# Sequence changes in a minibinder against an archaeal AsnC family regulator

The target was an AsnC family transcriptional regulator from Archaea.

Target sequence: MDDIDKKIVFLLIKNARLSLQDIADKIGVSKATVGNRLKNLEKNAIIDYKARVDFNLFSMDDVIVGLDIMPEKYIDAIEKISRLEFVIELYLTSGDHVAIARIISDKNEVQDKIAMIGRIDGVRKIYPAFVQKIVK

Starting binder sequence: MRRRLSPFELLLHYFDNLARRYPGYAELVRAGRREFKERLRRIDDSDSPAFRRLVRETVDYLKRLVDYLEAQ

A model of the two together, with the target as the first chain:
């Protein structure tokens, strides 16, 4: 990964619908160069492309959940959490939480889904933060 | 898309979490991390009994380390 690759990814995290030509113009390289770099980035570095959605408009909750997990159950708990369909993102983190999950749920199911995570063996505490508004 | 980490990589991330969570003990935590990571380098096969033993020993160490840190 070099400076050109970095510039491409930072443009895409701001707007993933940029054309190859748009990217090329912005960073000052050929369209062919961008195309070749992007092919490799999509194989090796870009995890996926996702829409950012205001789920309140769909009567759904977007919840960022901090997790405190006992070390003796950590491996198993992470595996179990990763298999939950409503967990759309899962991060291993340093700091106050050993992992952070992002869940999307209908409002009438969200408390049950949070409770399901909390009942996983080894999960000591959960810290749900409900997204009320996306400012940026 | 799901990304699977090996059991040992997960445990190394747990050490990294503890080092940040307990900055006054970060060197103690990092010393343990280095010890177990070096022991991993001597194991060629992640399906071996030696690898499974190392994972178990690392979990036991982390459990004791967490107990110690939480008591401070």

All structures and all shifts in binding described here were computed, and none was measured.

## 1. Variant P7L

Binder residue P7, in helix 1, rested against target I75 and was changed to leucine. Given P7L, predicted binding to the target dropped, and the starting design remained the current lead. Leucine still touched I75, so the contacts did not explain the loss. The compact proline ring may have suited the beginning of this helix better than a longer side chain.

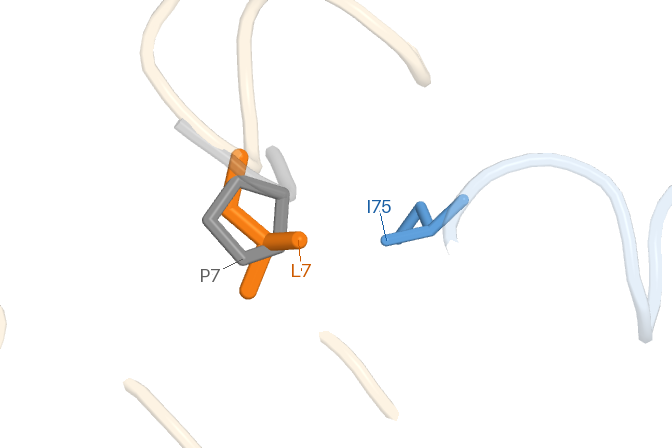
P7L is shown with the old side chain in gray, the new one in orange and target I75 in blue. These views use one predicted model apiece and draw its polar contacts as dashes; the discussion ignores those that don't recur across predictions.

## 2. Variant R21D

R21, in binder helix 1, lay near the similarly charged target R124 and was changed to aspartate. With R21D in place, the binder was predicted to underperform the current lead by a wide margin, and the change was discarded. The variant could not be placed reliably on the target. Although aspartate might have complemented R124, the acidic target residues D68 and D96 were also nearby and may have repelled it.

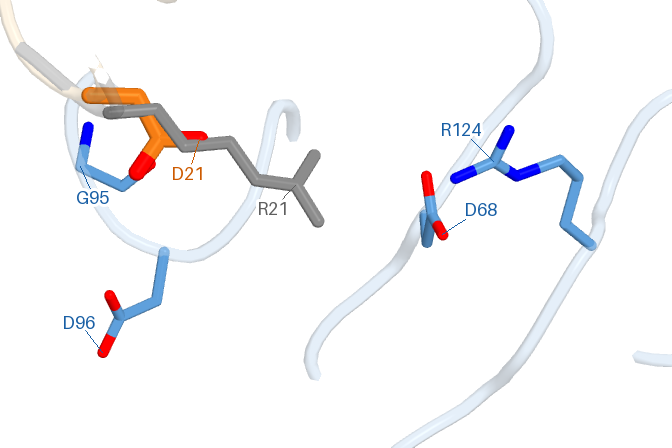
R21D is shown with target D68, G95, D96 and R124.

## 3. Variant L5E

L5, in the loop preceding binder helix 1, contacted target L92 and was changed to glutamate. Modelled engagement of the target by the L5E variant waned, so leucine was retained. Glutamate made no lasting contact with the target, probably because a charged side chain was a poor partner for the nonpolar L92.

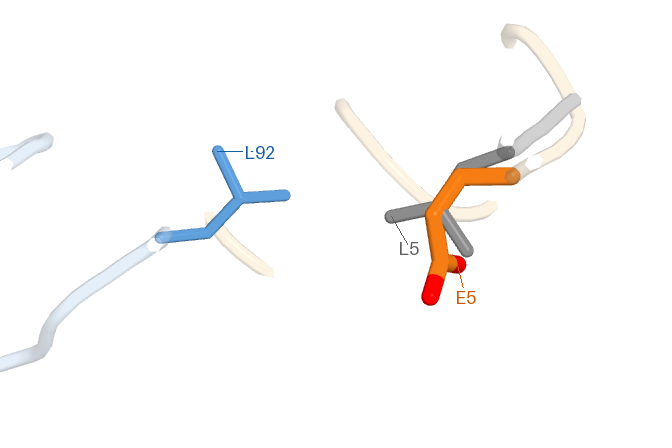
L5E is shown beside target L92.

## 4. Variant H13Y

H13, in binder helix 1, also lay against target L92 and was changed to tyrosine. Binding was computed for the H13Y variant, and the result was a gain over the current lead, so the change was carried forward. Tyrosine kept the L92 contact, and its larger, less polar ring may have covered the leucine more effectively. Binder R21 also lost its close approach to target R124, which may have eased charge repulsion.

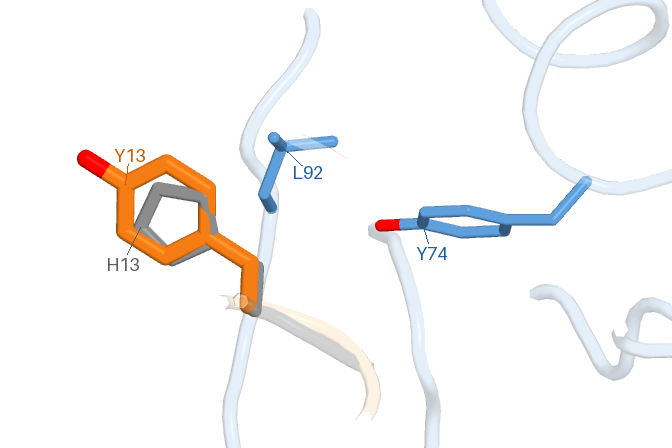
H13Y is shown with target Y74 and L92.

## 5. Variant P7W

Binder P7, the helix 1 neighbor of target I75, was changed to tryptophan. Relative to the current lead, P7W made the predicted interaction much weaker, and proline stayed. Tryptophan touched I75 and added a hydrogen bond to target E79, while binder R21 again came close to target R124. The bulky ring may have shifted the helix at a cost greater than the value of the new bond, consistent with the loss for leucine here.

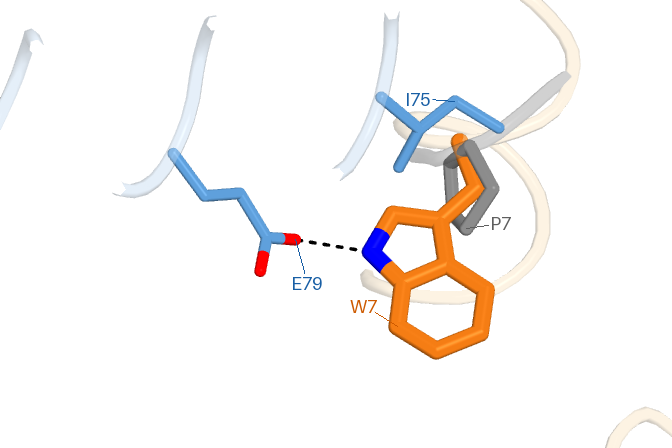
P7W is shown with target I75 and E79.

## 6. Variant L62H

L62, in binder helix 3, contacted target P71 in the current lead and was changed to histidine. The L62H variant was predicted to bind far worse and was set aside. No dependable arrangement of the complex emerged, so new contacts could not be assigned. A polar ring in place of leucine may have disturbed the nonpolar contact with P71, the packing of the binder's own helices, or both.

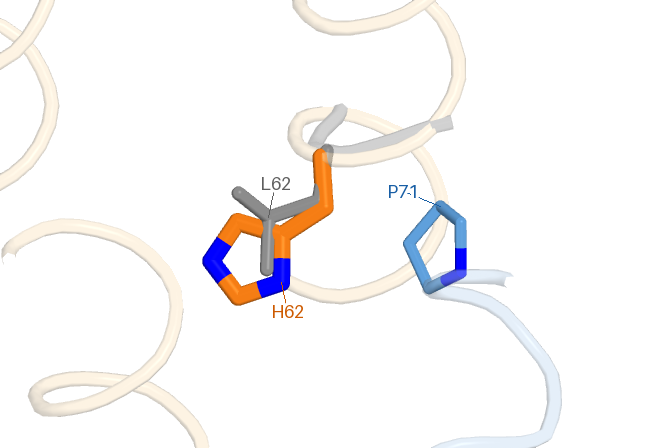
L62H is shown beside target P71.

## 7. Variant P7L and V55K

Binder P7, against target I75, was changed to leucine, while V55 in helix 3, which only grazed I75, became lysine. Given both changes, predicted binding dropped sharply, and neither was kept. Leucine still met I75, and lysine remained at its fringe. A charge near this nonpolar residue may have compounded the penalty seen earlier for P7L, but V55K was not tested alone.

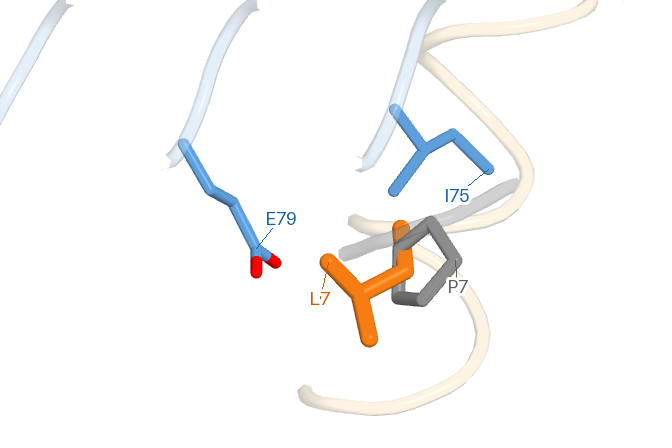
The P7L change is shown with target I75 and E79.

## 8. Variant L10F and K63R

L10, in binder helix 1, sat among target Y74, I75 and L92 and was changed to phenylalanine. K63, in helix 3, touched target E72 and became arginine. With both in place, the binder was predicted to underperform the current lead, which was retained.

Phenylalanine kept the leucine's partners and also reached target I78, and arginine stayed against E72. However, binder P7 and L11 both lost contact with I75. The larger ring may have lifted its neighbors off the target, although the effects of the two changes could not be separated.

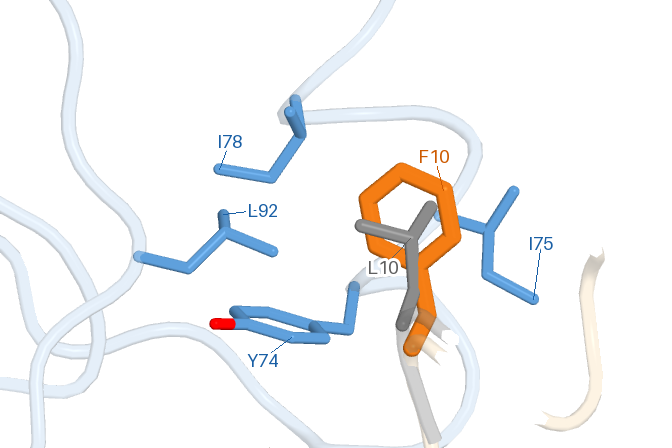
The L10F change is shown with target Y74, I75, I78 and L92.

## 9. Variant R21K

In the current lead, binder R21 in helix 1 only brushed target D68, G95 and D96, and it was changed to lysine. Predicted engagement of the target persisted essentially unchanged, and arginine was kept. Lysine made similarly faint contact with G95 and D96. Together with the large loss for aspartate, this suggested that charge mattered more here than the shape of the side chain.

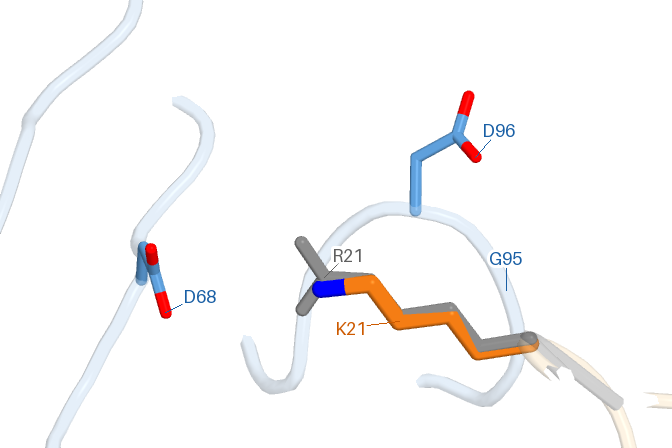
R21K is shown with target D68, G95 and D96.

## 10. Variant R20I

R20, in binder helix 1, lay across target loop residues S94 and G95 and was changed to isoleucine. The computed result for binding was approximate parity with the current lead, and the change was not adopted. Isoleucine touched S94 but no longer G95, suggesting that neither the positive charge nor the reach to G95 was essential at this position.

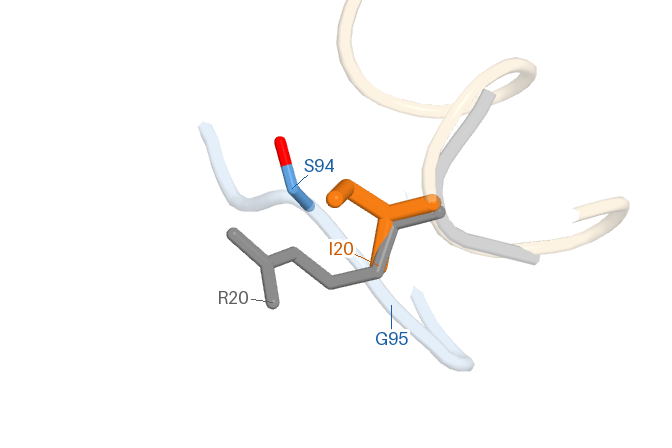
R20I is shown with target S94 and G95.

## 11. Variant N17H

N17, in binder helix 1, formed hydrogen bonds to the backbone of target T93, G95 and H97 and touched S94 and V98. It was changed to histidine. Relative to the current lead, N17H made the predicted interaction stronger, and it was carried forward with H13Y.

Histidine lost the bond to T93 but kept the other contacts and additionally pressed against H97. Binder R21 also settled against target G95. The imidazole ring probably filled the space along this loop more fully while still offering polar atoms to its backbone.

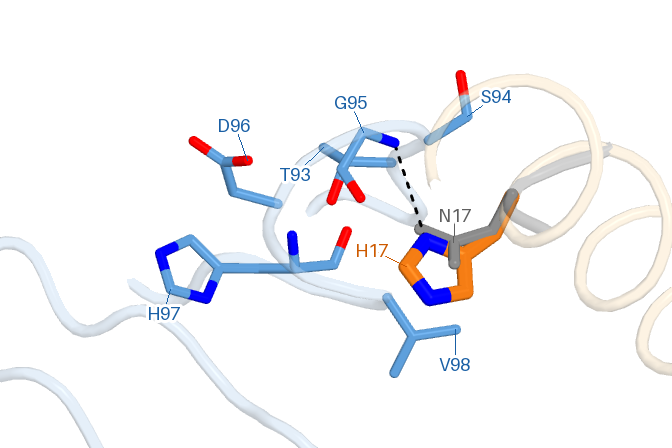
N17H is shown with target T93, S94, G95, D96, H97 and V98.

## 12. Variant P49A and K63A

Two residues of binder helix 3 were changed to alanine: P49, which had no consistent target contact, and K63, which touched target E72. This variant was predicted to bind better and became the current lead, with both changes joining H13Y and N17H.

A49 gained no target partner, and A63 still touched E72. Elsewhere, binder R2 gained contact with target I47 and binder L10 with target L92, while binder R4 approached the similarly charged target R83. Alanine favors helices and may have steadied helix 3 or let the binder sit differently, but neither change could be credited alone.

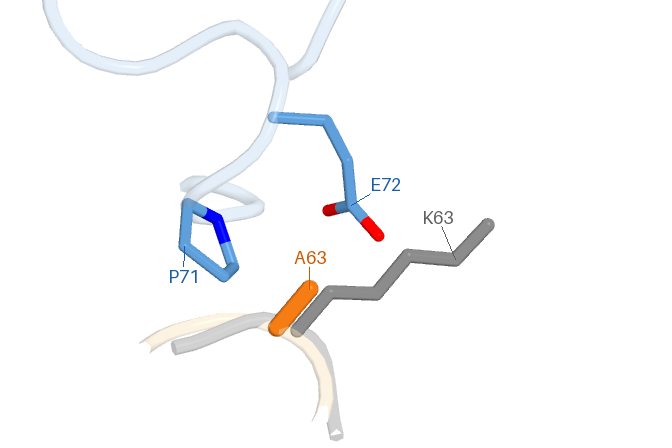
The K63A change is shown with target P71 and E72.

## 13. Variant R21K

Binder R21 in helix 1, now resting on target G95, was again changed to lysine. Given R21K, predicted binding stayed about level, and the current lead was retained. Lysine preserved the G95 contact, so the two long, positively charged side chains appeared interchangeable in this setting as well.

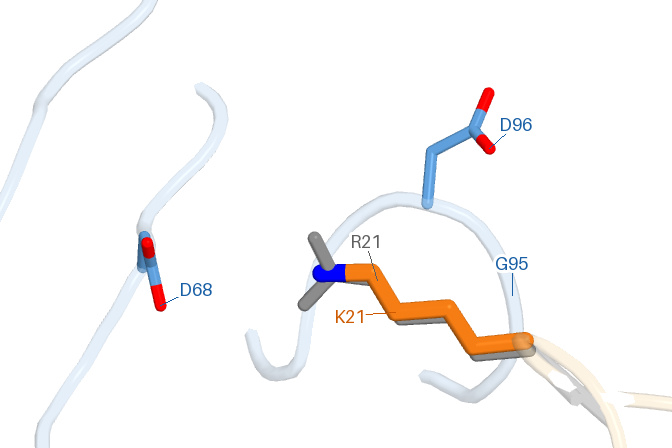
R21K is shown near target D68, G95 and D96.

## 14. Variant E35R

E35, in binder helix 2, had no persistent contact with the target and was changed to arginine. With E35R in place, the binder was predicted to roughly match the current lead, and glutamate stayed. Arginine found no target partner either, so the charge reversal probably lay too far from the interface to matter.

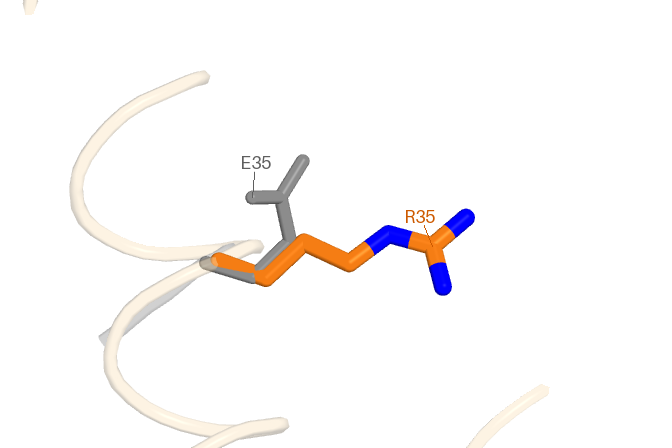
E35R is shown with no target residue near enough to be drawn.

## 15. Variant Y25F

Y25, in a binder loop, lacked a regular target contact and was changed to phenylalanine. Modelled engagement of the target remained much the same, and the change was not carried forward. Phenylalanine likewise stayed off the interface, and the tyrosine hydroxyl appeared to be dispensable.

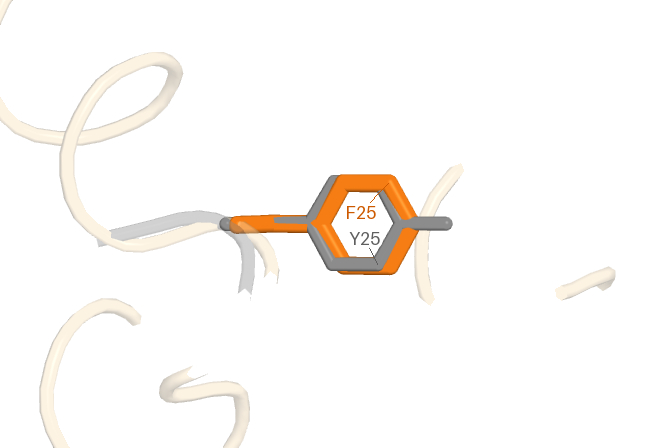
Y25F is shown without target residues, as none was close enough to draw.

## 16. Variant R2L

R2, in the binder's N-terminal loop, touched target I47 and formed a hydrogen bond to its backbone. It was changed to leucine. Computed binding for the R2L variant was about on a par with the current lead, so arginine was retained. Leucine held no stable contact with the target, suggesting that the I47 interaction contributed little, perhaps because this end of the chain was flexible.

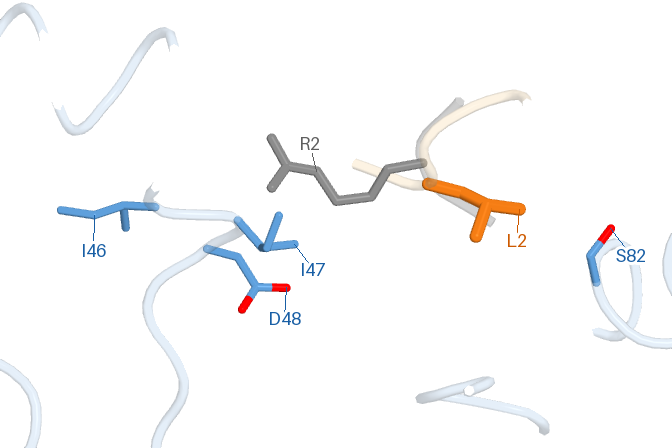
R2L is shown with target I46, I47, D48 and S82.

## 17. Variant S46G

S46, in the loop before binder helix 3, made no sustained target contact and was changed to glycine. Relative to the current lead, S46G made the predicted interaction neither clearly stronger nor weaker, and serine was kept. Glycine also remained away from the target, and any added loop flexibility appeared to be tolerated.

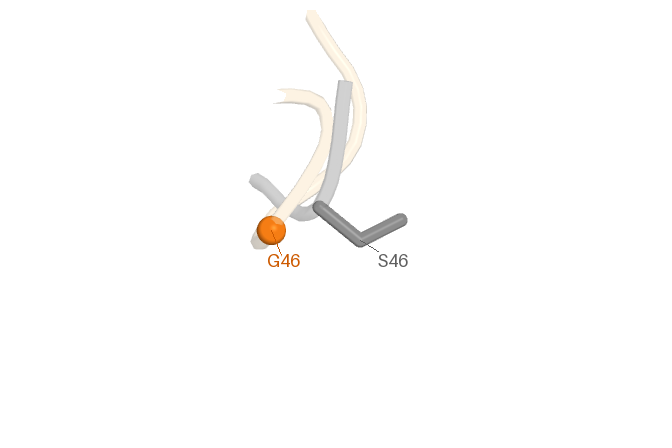
S46G is shown with no target residue within drawing range.

## Final design and target preferences

The best design was variant 12, which carried H13Y, N17H, P49A and K63A. It was predicted to bind far better than the starting design, and its interface was modelled with confidence.

Final binder sequence: MRRRLSPFELLLYYFDHLARRYPGYAELVRAGRREFKERLRRIDDSDSAAFRRLVRETVDYLARLVDYLEAQ

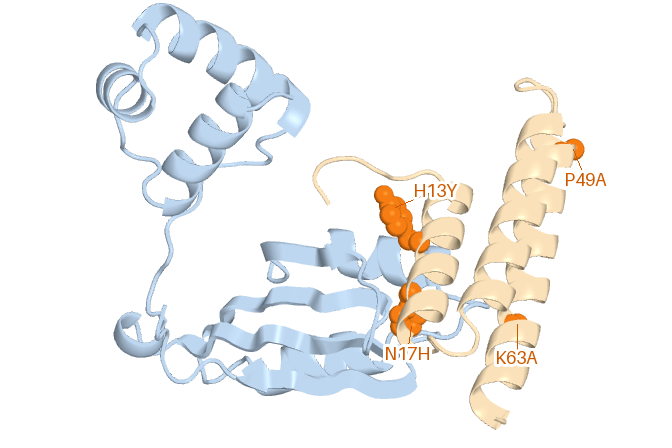
The final complex is shown with the target in pale blue, the binder in pale orange and the side chains that differ from the start as orange spheres.

The predictions favored a binder whose helix 1 fitted closely over the largely nonpolar patch of target Y74, I75 and L92. This meant a compact proline at binder position 7, leucines at 10 and 11, and tyrosine at 13. Binder Y14, which was never varied, bonded to the backbone of target I69 and touched P71, Y74 and V98. Along the target loop from T93 to H97, histidine was preferred at binder position 17, where it combined ring packing with backbone hydrogen bonds. Position 20 accepted arginine or isoleucine, and position 21 arginine or lysine.

In binder helix 3, V59 and A63 met target E72, and V66 met target P71. Alanines at 49 and 63 were favored as a pair. Salt bridges from binder R4 to target E79 and from binder E70 to target R124 appeared in both the starting and final designs, but their value was untested.

The predictions disfavored larger side chains at binder position 7, acidic residues at 5 and 21, and histidine in place of L62, as well as the pairs P7L with V55K and L10F with K63R. Single changes away from the interface made little difference. Added bulk was favored at 13 and 17, but elsewhere an extra contact did not ensure stronger predicted binding.